Side-chain swaps in a minibinder for a coiled coil protein

Our target is a coiled coil domain-containing protein from Pseudomonadota.

Target sequence: MTTRNEYIEQLKSHLDQWNTDLAKWEEKVRLVQTDMRIDYEMQLEVLRKQREKGTAKLKELEASGGDAWKELTAGTDAAWAAMREAFDRAASHFQK

Starting minibinder: SRRLSEEERERRREQIRQIEREGEEARREMQRELRSPDGSPAERLRRAMERMRERAREAMEEVDPDYHEFAIPKFGIDGYIVTLEYMIELS

The predicted pose of the binder on its target:
């Protein structure tokens, strides 16, 4: 059985994966022409704001002290897996 | 490499706005599913995530493929945030 602290750390790990993806995007932005760079910076700013929101929500959940995580562990894992699968599928498409 | 006209720049900005609007609509659909009386919270969450994936796939058909690498992680984070909000609500 997973403890609450172990579960919270798993959720933080999910957000850390997005940080890694964002860092890769930031490197791509440095390599593009000025007009395209502005476009990619707009995209990155949207993703950065969403990451900040996710971090804030995770801190709220951590502070709540509730037991809701016990009922949602499987659903949350499934939701994360589905999102990673969709991301990996799209990345494969662009690598042609 | 071609320089972008003001018209092309505005079209690109609109793609980003459209993806944001699709994410907001998907979020609202997820929230409606999570408030459904049917199923356990975990079952509702699974269904809500399936609706998000369906909405994302539909949006991808209408957005310039150059934006897929942005749209997919954007929708993923949208869904993840709704999931966290639901867990807070149940706490």
């Amino acid at each position: 059985m997973t403890t609450r602290n172990e579960y919270i750390e798993q959720l933080k790990s999910h957000l850390d994966q997005w940080n890694t993806d964002l860092a890769k995007w930031e490197e791509k932005v440095r390599l593009v022409q000025t007009d395209m760079r502005i476009d990619y910076e707009m995209q990155l700013e949207v993703l950065r704001k969403q990451r900040e929101k996710g971090t804030a929500k995770l801190k709220e959940l951590e502070a709540s002290g509730g037991d809701a995580w016990k009922e949602l562990t499987a659903g949350t894992d499934a939701a994360w897996a589905a999102m990673r699968e969709a991301f990996d599928r799209a990345a494969s498409h662009f690598q042609k | 490499s071609r320089r972008l006209s003001e018209e092309e720049r505005e079209r690109r900005r609109e793609q980003i706005r459209q993806i944001e609007r699709e994410g907001e609509e998907a979020r609202r659909e997820m929230q409606r599913e999570l408030r459904s009386p049917d199923g356990s919270p975990a079952e509702r969450l699974r269904r809500a995530m399936e609706r998000m994936r369906e909405r994302a796939r539909e949006a991808m058909e209408e957005v310039d493929p150059d934006y897929h690498e942005f749209a997919i992680p954007k929708f993923g984070i949208d869904g993840y945030i709704v999931t966290l909000e639901y867990m807070i609500e149940l706490s």

Every structure and binding effect described here is predicted by computation, and none has been measured at the bench.

We begin with Met49Gln, in the binder's second helix, where methionine rests against target Ala79 and Met83. The calculation favors the swap, making this variant the incumbent, the design we build on. Glutamine hydrogen-bonds to the backbone of target Gly75, which may outweigh a bond lost between binder Tyr80 and the backbone of target Leu11.

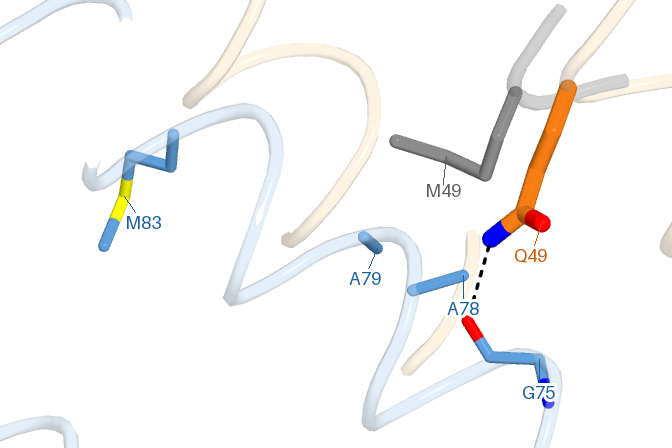
Met49Gln near target Gly75, Ala79 and Met83, with the old side chain gray, the new one orange and target residues blue. These views use one predicted model apiece and draw its polar contacts as dashes; the description keeps to bonds found in a majority of the models.

Next comes Tyr80Phe, in the third helix, where tyrosine touches target Ala79 and Trp80. It is predicted to be tolerated, without gain, so the incumbent stays. Phenylalanine meets target Trp80 and Met83, suggesting that the ring matters more than its hydroxyl.

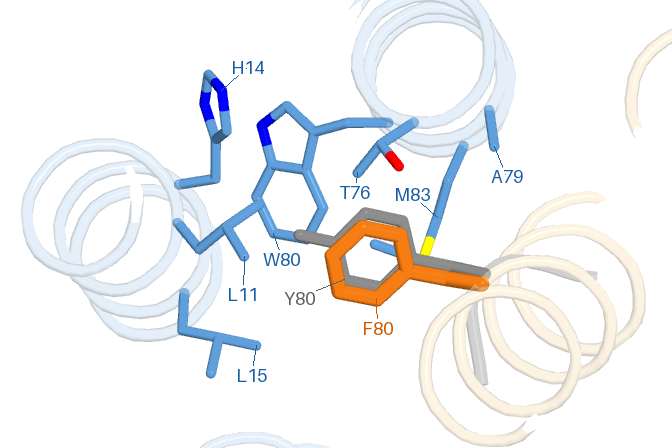
Tyr80Phe beside target Ala79, Trp80 and Met83.

Glu20Asp+Ile77Val shortens two side chains. In the first helix, Glu20 lies against target Val46; in the third, Ile77 contacts target Trp18, Gln50, Met83 and Phe87. The pair is disfavored by the calculation. Valine keeps those partners, while aspartate hardly reaches Val46. Either shortening could loosen the fit.

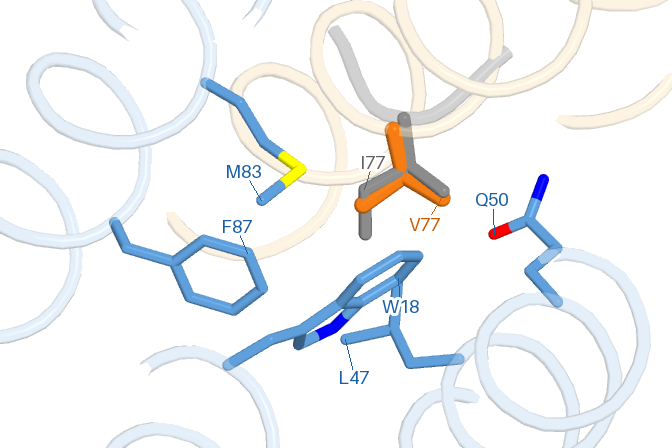
Ile77Val among target Trp18, Gln50, Met83 and Phe87.

Now take Phe70Ile, which removes a third-helix ring lying against target Gln43, Val46 and Leu47. This is predicted to be damaging. Isoleucine trades target Val46 for Trp25, and binder Arg13 and Ile16 lose target Met42. The ring may help seat the neighboring helix as well.

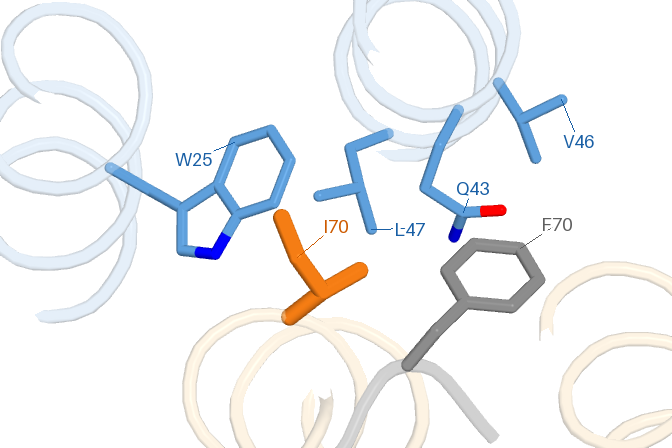
Phe70Ile with target Trp25, Gln43, Val46 and Leu47.

Phe70Leu offers that same patch a differently branched side chain. The calculation disfavors it. Leucine retains target Gln43 and Val46 but misses Leu47, and binder Glu20 comes off Val46. Being hydrophobic is apparently not enough here.

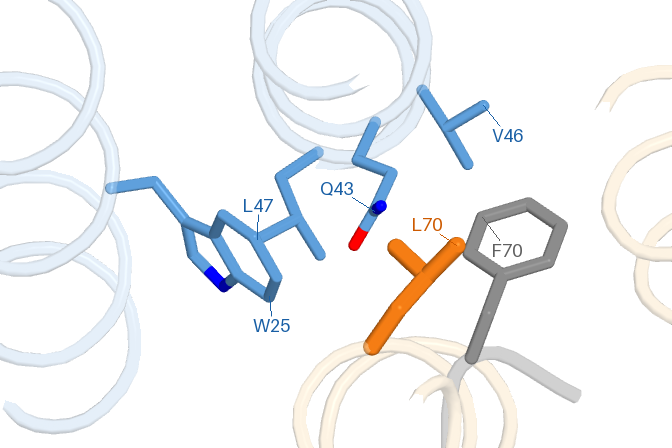
Phe70Leu with target Trp25, Gln43, Val46 and Leu47.

Ile77Val+Tyr80Phe combines swaps at the isoleucine by target Trp18 and the tyrosine by target Ala79 and Trp80. Together they are predicted to be damaging. Both positions keep their partners, and phenylalanine adds target Met83. Since Tyr80Phe alone is neutral, suspicion falls on valine in this setting, though the contacts show no clear cause.

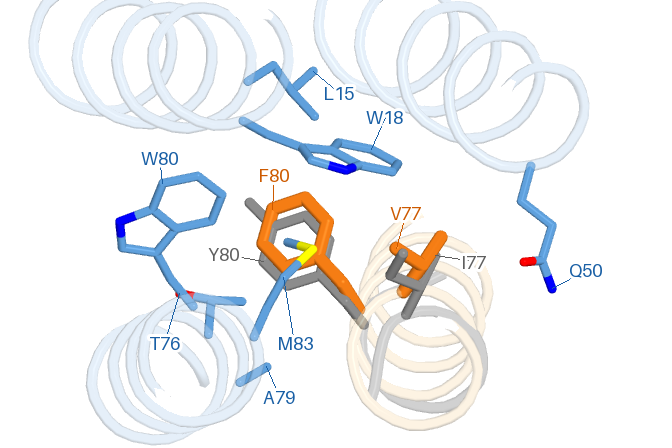
Ile77Val+Tyr80Phe near target Trp18, Gln50, Trp80 and Met83.

With Phe70Tyr, we add a hydroxyl to the ring facing target Gln43, Val46 and Leu47. The variant is disfavored by the calculation. Tyrosine hydrogen-bonds to Gln43, but the binder shifts, and its first helix loses contact with target Met42 and Val46. Accommodating the hydroxyl probably costs more than the bond returns.

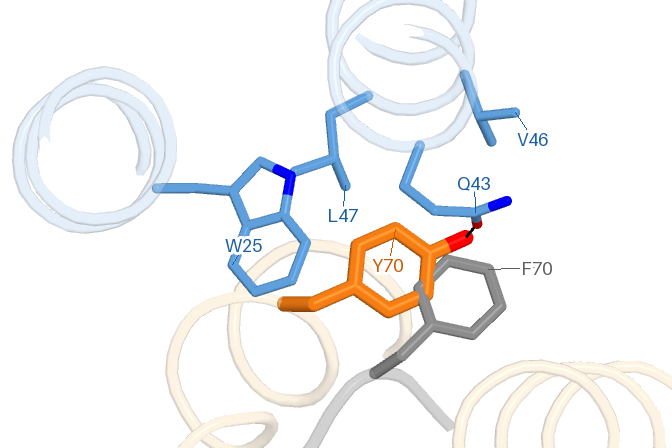
Phe70Tyr beside target Trp25, Gln43, Val46 and Leu47.

Leu4Glu+Phe70Tyr repeats that swap and also replaces a first-helix leucine that grazes target Asp35. The combination is predicted to be damaging. Glutamate only brushes target Met36, and the same first-helix packing disappears, so the tyrosine likely remains the problem.

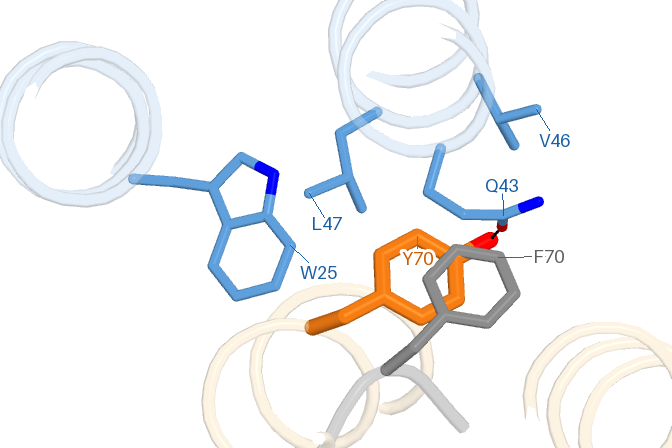
Phe70Tyr, from Leu4Glu+Phe70Tyr, near target Trp25, Gln43 and Leu47.

Met87Ser takes us toward the end of the third helix, where methionine nestles among target Tyr7, Leu61, Trp69, Leu72 and Thr76. The calculation disfavors the change. Serine reaches only Leu61, and so small and polar a side chain presumably leaves this hydrophobic pocket underfilled.

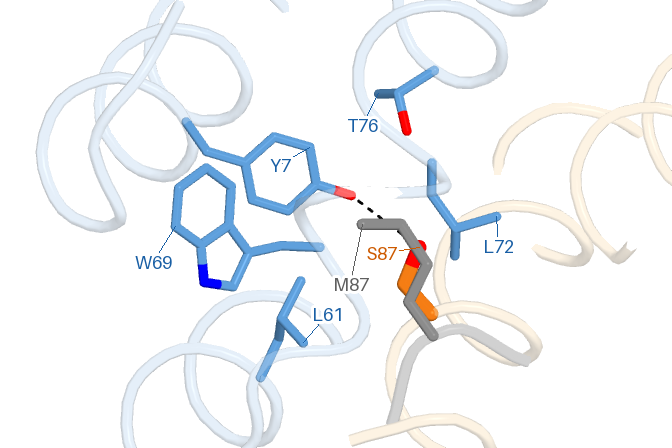
Met87Ser among target Tyr7, Leu61, Trp69, Leu72 and Thr76.

Consider Pro73Leu+Ile77Val. The third-helix proline touches target Trp25 and Phe87, and the isoleucine, one turn along, touches target Trp18, Gln50, Met83 and Phe87. This pair is predicted to be advantageous and becomes the incumbent. Leucine adds target Leu47 and Ala86, while valine gives up Phe87. Leucine plausibly fills more space and suits a helix better than proline, but we never see it alone, so the credit belongs to the pair.

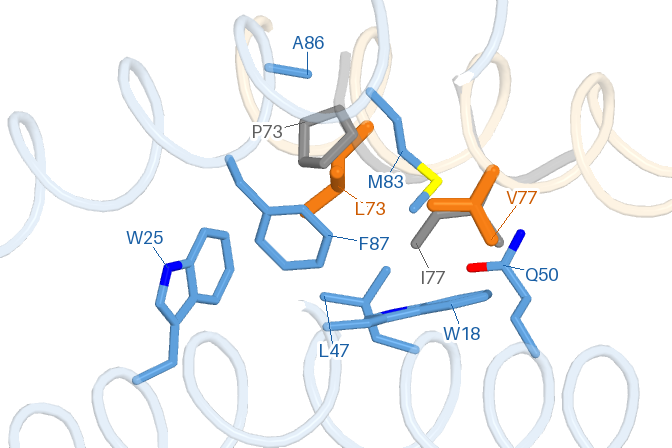
Pro73Leu+Ile77Val with target Trp18, Trp25, Leu47, Ala86 and Phe87.

Gln49Phe+Thr83Leu replaces the glutamine bonded to target Gly75 and a third-helix threonine against target Thr76. It is disfavored by the calculation. Leucine still meets Thr76, and phenylalanine touches target Ala79 without the hydrogen bond. Binder Pro41 and Leu45 lose target Glu71 and Leu72, respectively, so the added bulk may unseat the second helix.

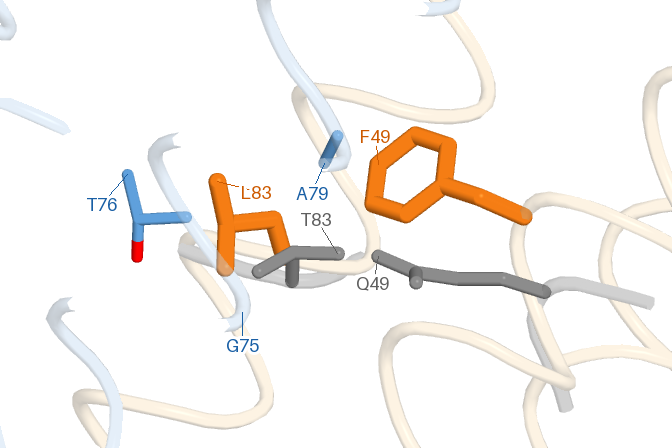
Gln49Phe+Thr83Leu beside target Gly75, Thr76 and Ala79.

In Phe70Glu+Ile81Pro, we change the ring on target Gln43, Val46 and Leu47, along with a third-helix isoleucine touching target Trp18, Gln50, Lys53 and Gly54. The result is predicted to be severely damaging. Glutamate bonds to Gln43 but abandons the hydrophobic partners, and proline loses Trp18 and Gly54. A charge in a greasy patch and a proline in mid-helix could both contribute.

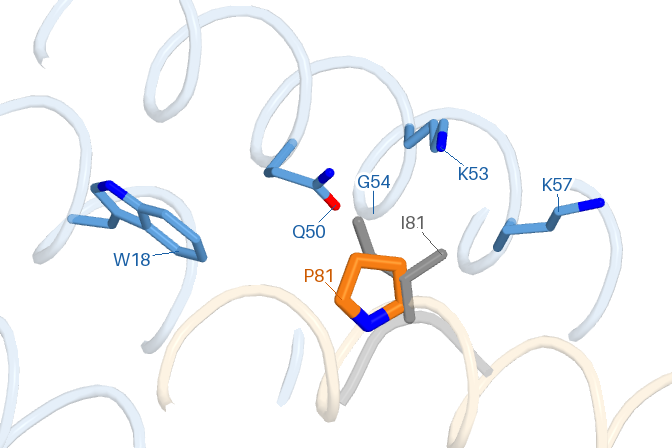
Ile81Pro near target Trp18, Gln50, Lys53 and Gly54.

Glu20Thr+Lys74Phe alters two residues that lean on target Val46; the third-helix lysine also contacts target Gln50 and bonds to it through its own backbone. The calculation disfavors this variant. Phenylalanine keeps both neighbors but loses the bond, and threonine scarcely reaches Val46. Either loss might be responsible.

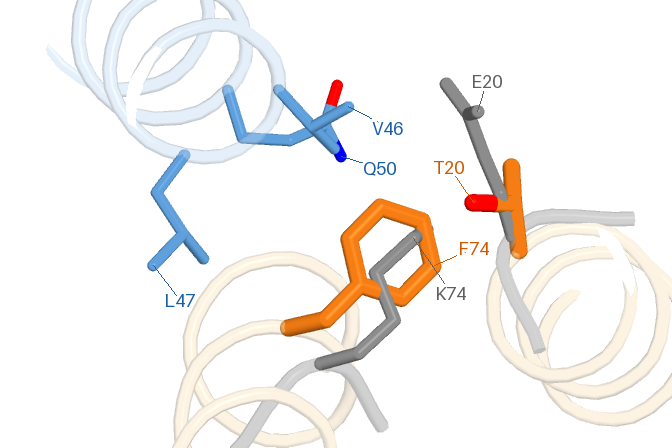
Glu20Thr+Lys74Phe with target Val46, Leu47 and Gln50.

Ile72Arg+Thr83Ser changes third-helix residues touching target Ala86 and Thr76, respectively. It is favored by the calculation, and both swaps join the incumbent. Serine keeps Thr76, while arginine sits near target Arg89, where like charges should repel, and binder Gln49 loses its hydrogen bond. Binder Tyr80 and Leu84 do gain target Leu11, but the contacts offer no clear explanation.

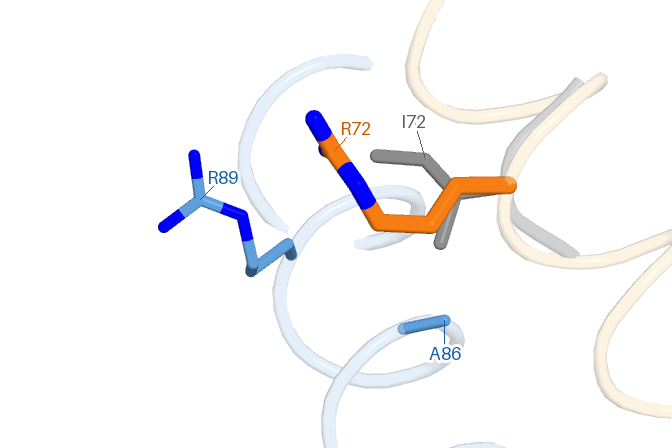
Ile72Arg beside target Ala86 and Arg89.

Lys74Val shortens the lysine lying along target Val46 and Gln50. The swap is predicted to be advantageous and is carried forward. Valine sheds that packing but keeps the backbone bond to Gln50, and binder Gln49 regains its bond to target Gly75. Perhaps a compact residue lets the helices settle better.

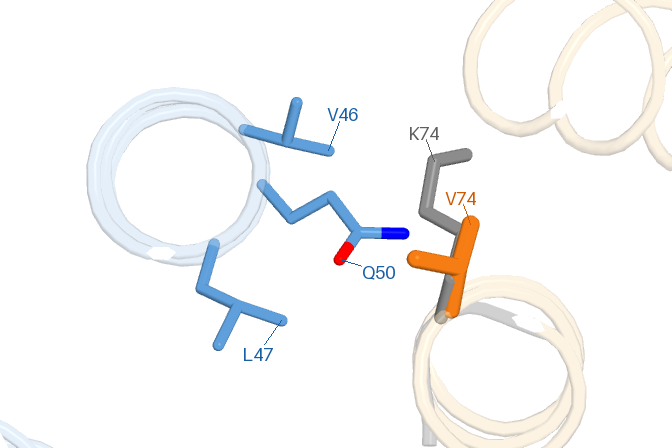
Lys74Val with target Val46, Leu47 and Gln50.

For Tyr80Phe+Ile88Val, the tyrosine now bonds to target His14 and touches target Thr76, Ala79, Trp80 and Met83, while the third-helix isoleucine meets target Lys57, Glu60 and Leu61. The pair is predicted to be tolerated but no better, leaving the incumbent in place. Valine keeps its partners. Phenylalanine gains target Leu11, possibly offsetting the loss of the His14 bond and of binder Glu85's salt bridge to Lys57.

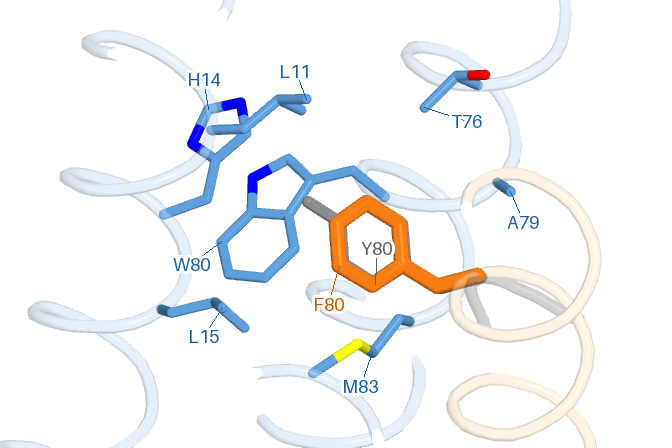
Tyr80Phe among target Leu11, His14, Thr76, Trp80 and Met83.

Asp78Asn+Met87Leu changes a third-helix aspartate bonded to target Gln50 and the methionine in the pocket around target Trp69. The calculation disfavors it. Asparagine preserves the bond, but leucine loses target Tyr7 and Thr76. Shorter reach would fit what we saw with serine, although removing the aspartate's charge may also matter.

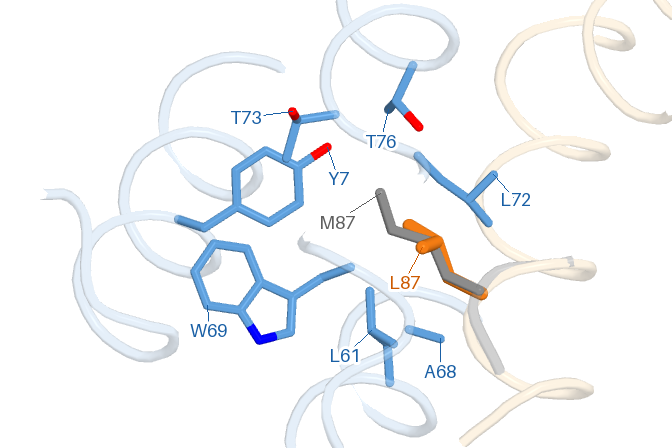
Met87Leu among target Tyr7, Leu61, Trp69, Leu72 and Thr76.

The best design overall therefore carries Met49Gln+Ile72Arg+Pro73Leu+Lys74Val+Ile77Val+Thr83Ser. The calculation strongly favors it over the start, and its interface is predicted with confidence.

Final sequence: SRRLSEEERERRREQIRQIEREGEEARREMQRELRSPDGSPAERLRRAQERMRERAREAMEEVDPDYHEFARLVFGVDGYIVSLEYMIELS

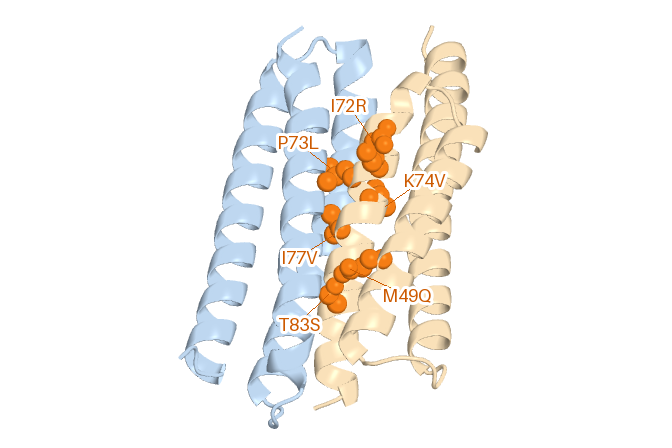
The whole final complex, with the target pale blue, the binder pale orange and side chains that differ from the start as orange spheres.

So what does this target want? The predictions favor a third helix that carries the interface with well-fitted hydrophobic side chains. That means phenylalanine at binder position 70 against target Val46 and Leu47, leucine at 73 paired with valine at 77 by target Trp25 and Trp18, and a long methionine at 87 reaching target Tyr7 and Trp69. Binder position 80 accepts either tyrosine or phenylalanine.

Around that core, the predictions favor glutamine at binder position 49, bonding to the target backbone, and a compact valine at 74. Arginine at 72 and serine at 83 are supported only as a pair. The predictions argue against reshaping Phe70, making it polar or shrinking Met87. With less certainty, because these swaps come in combinations, they also discourage shortening Glu20, adding bulk at 49, 74 or 83, and putting proline at 81.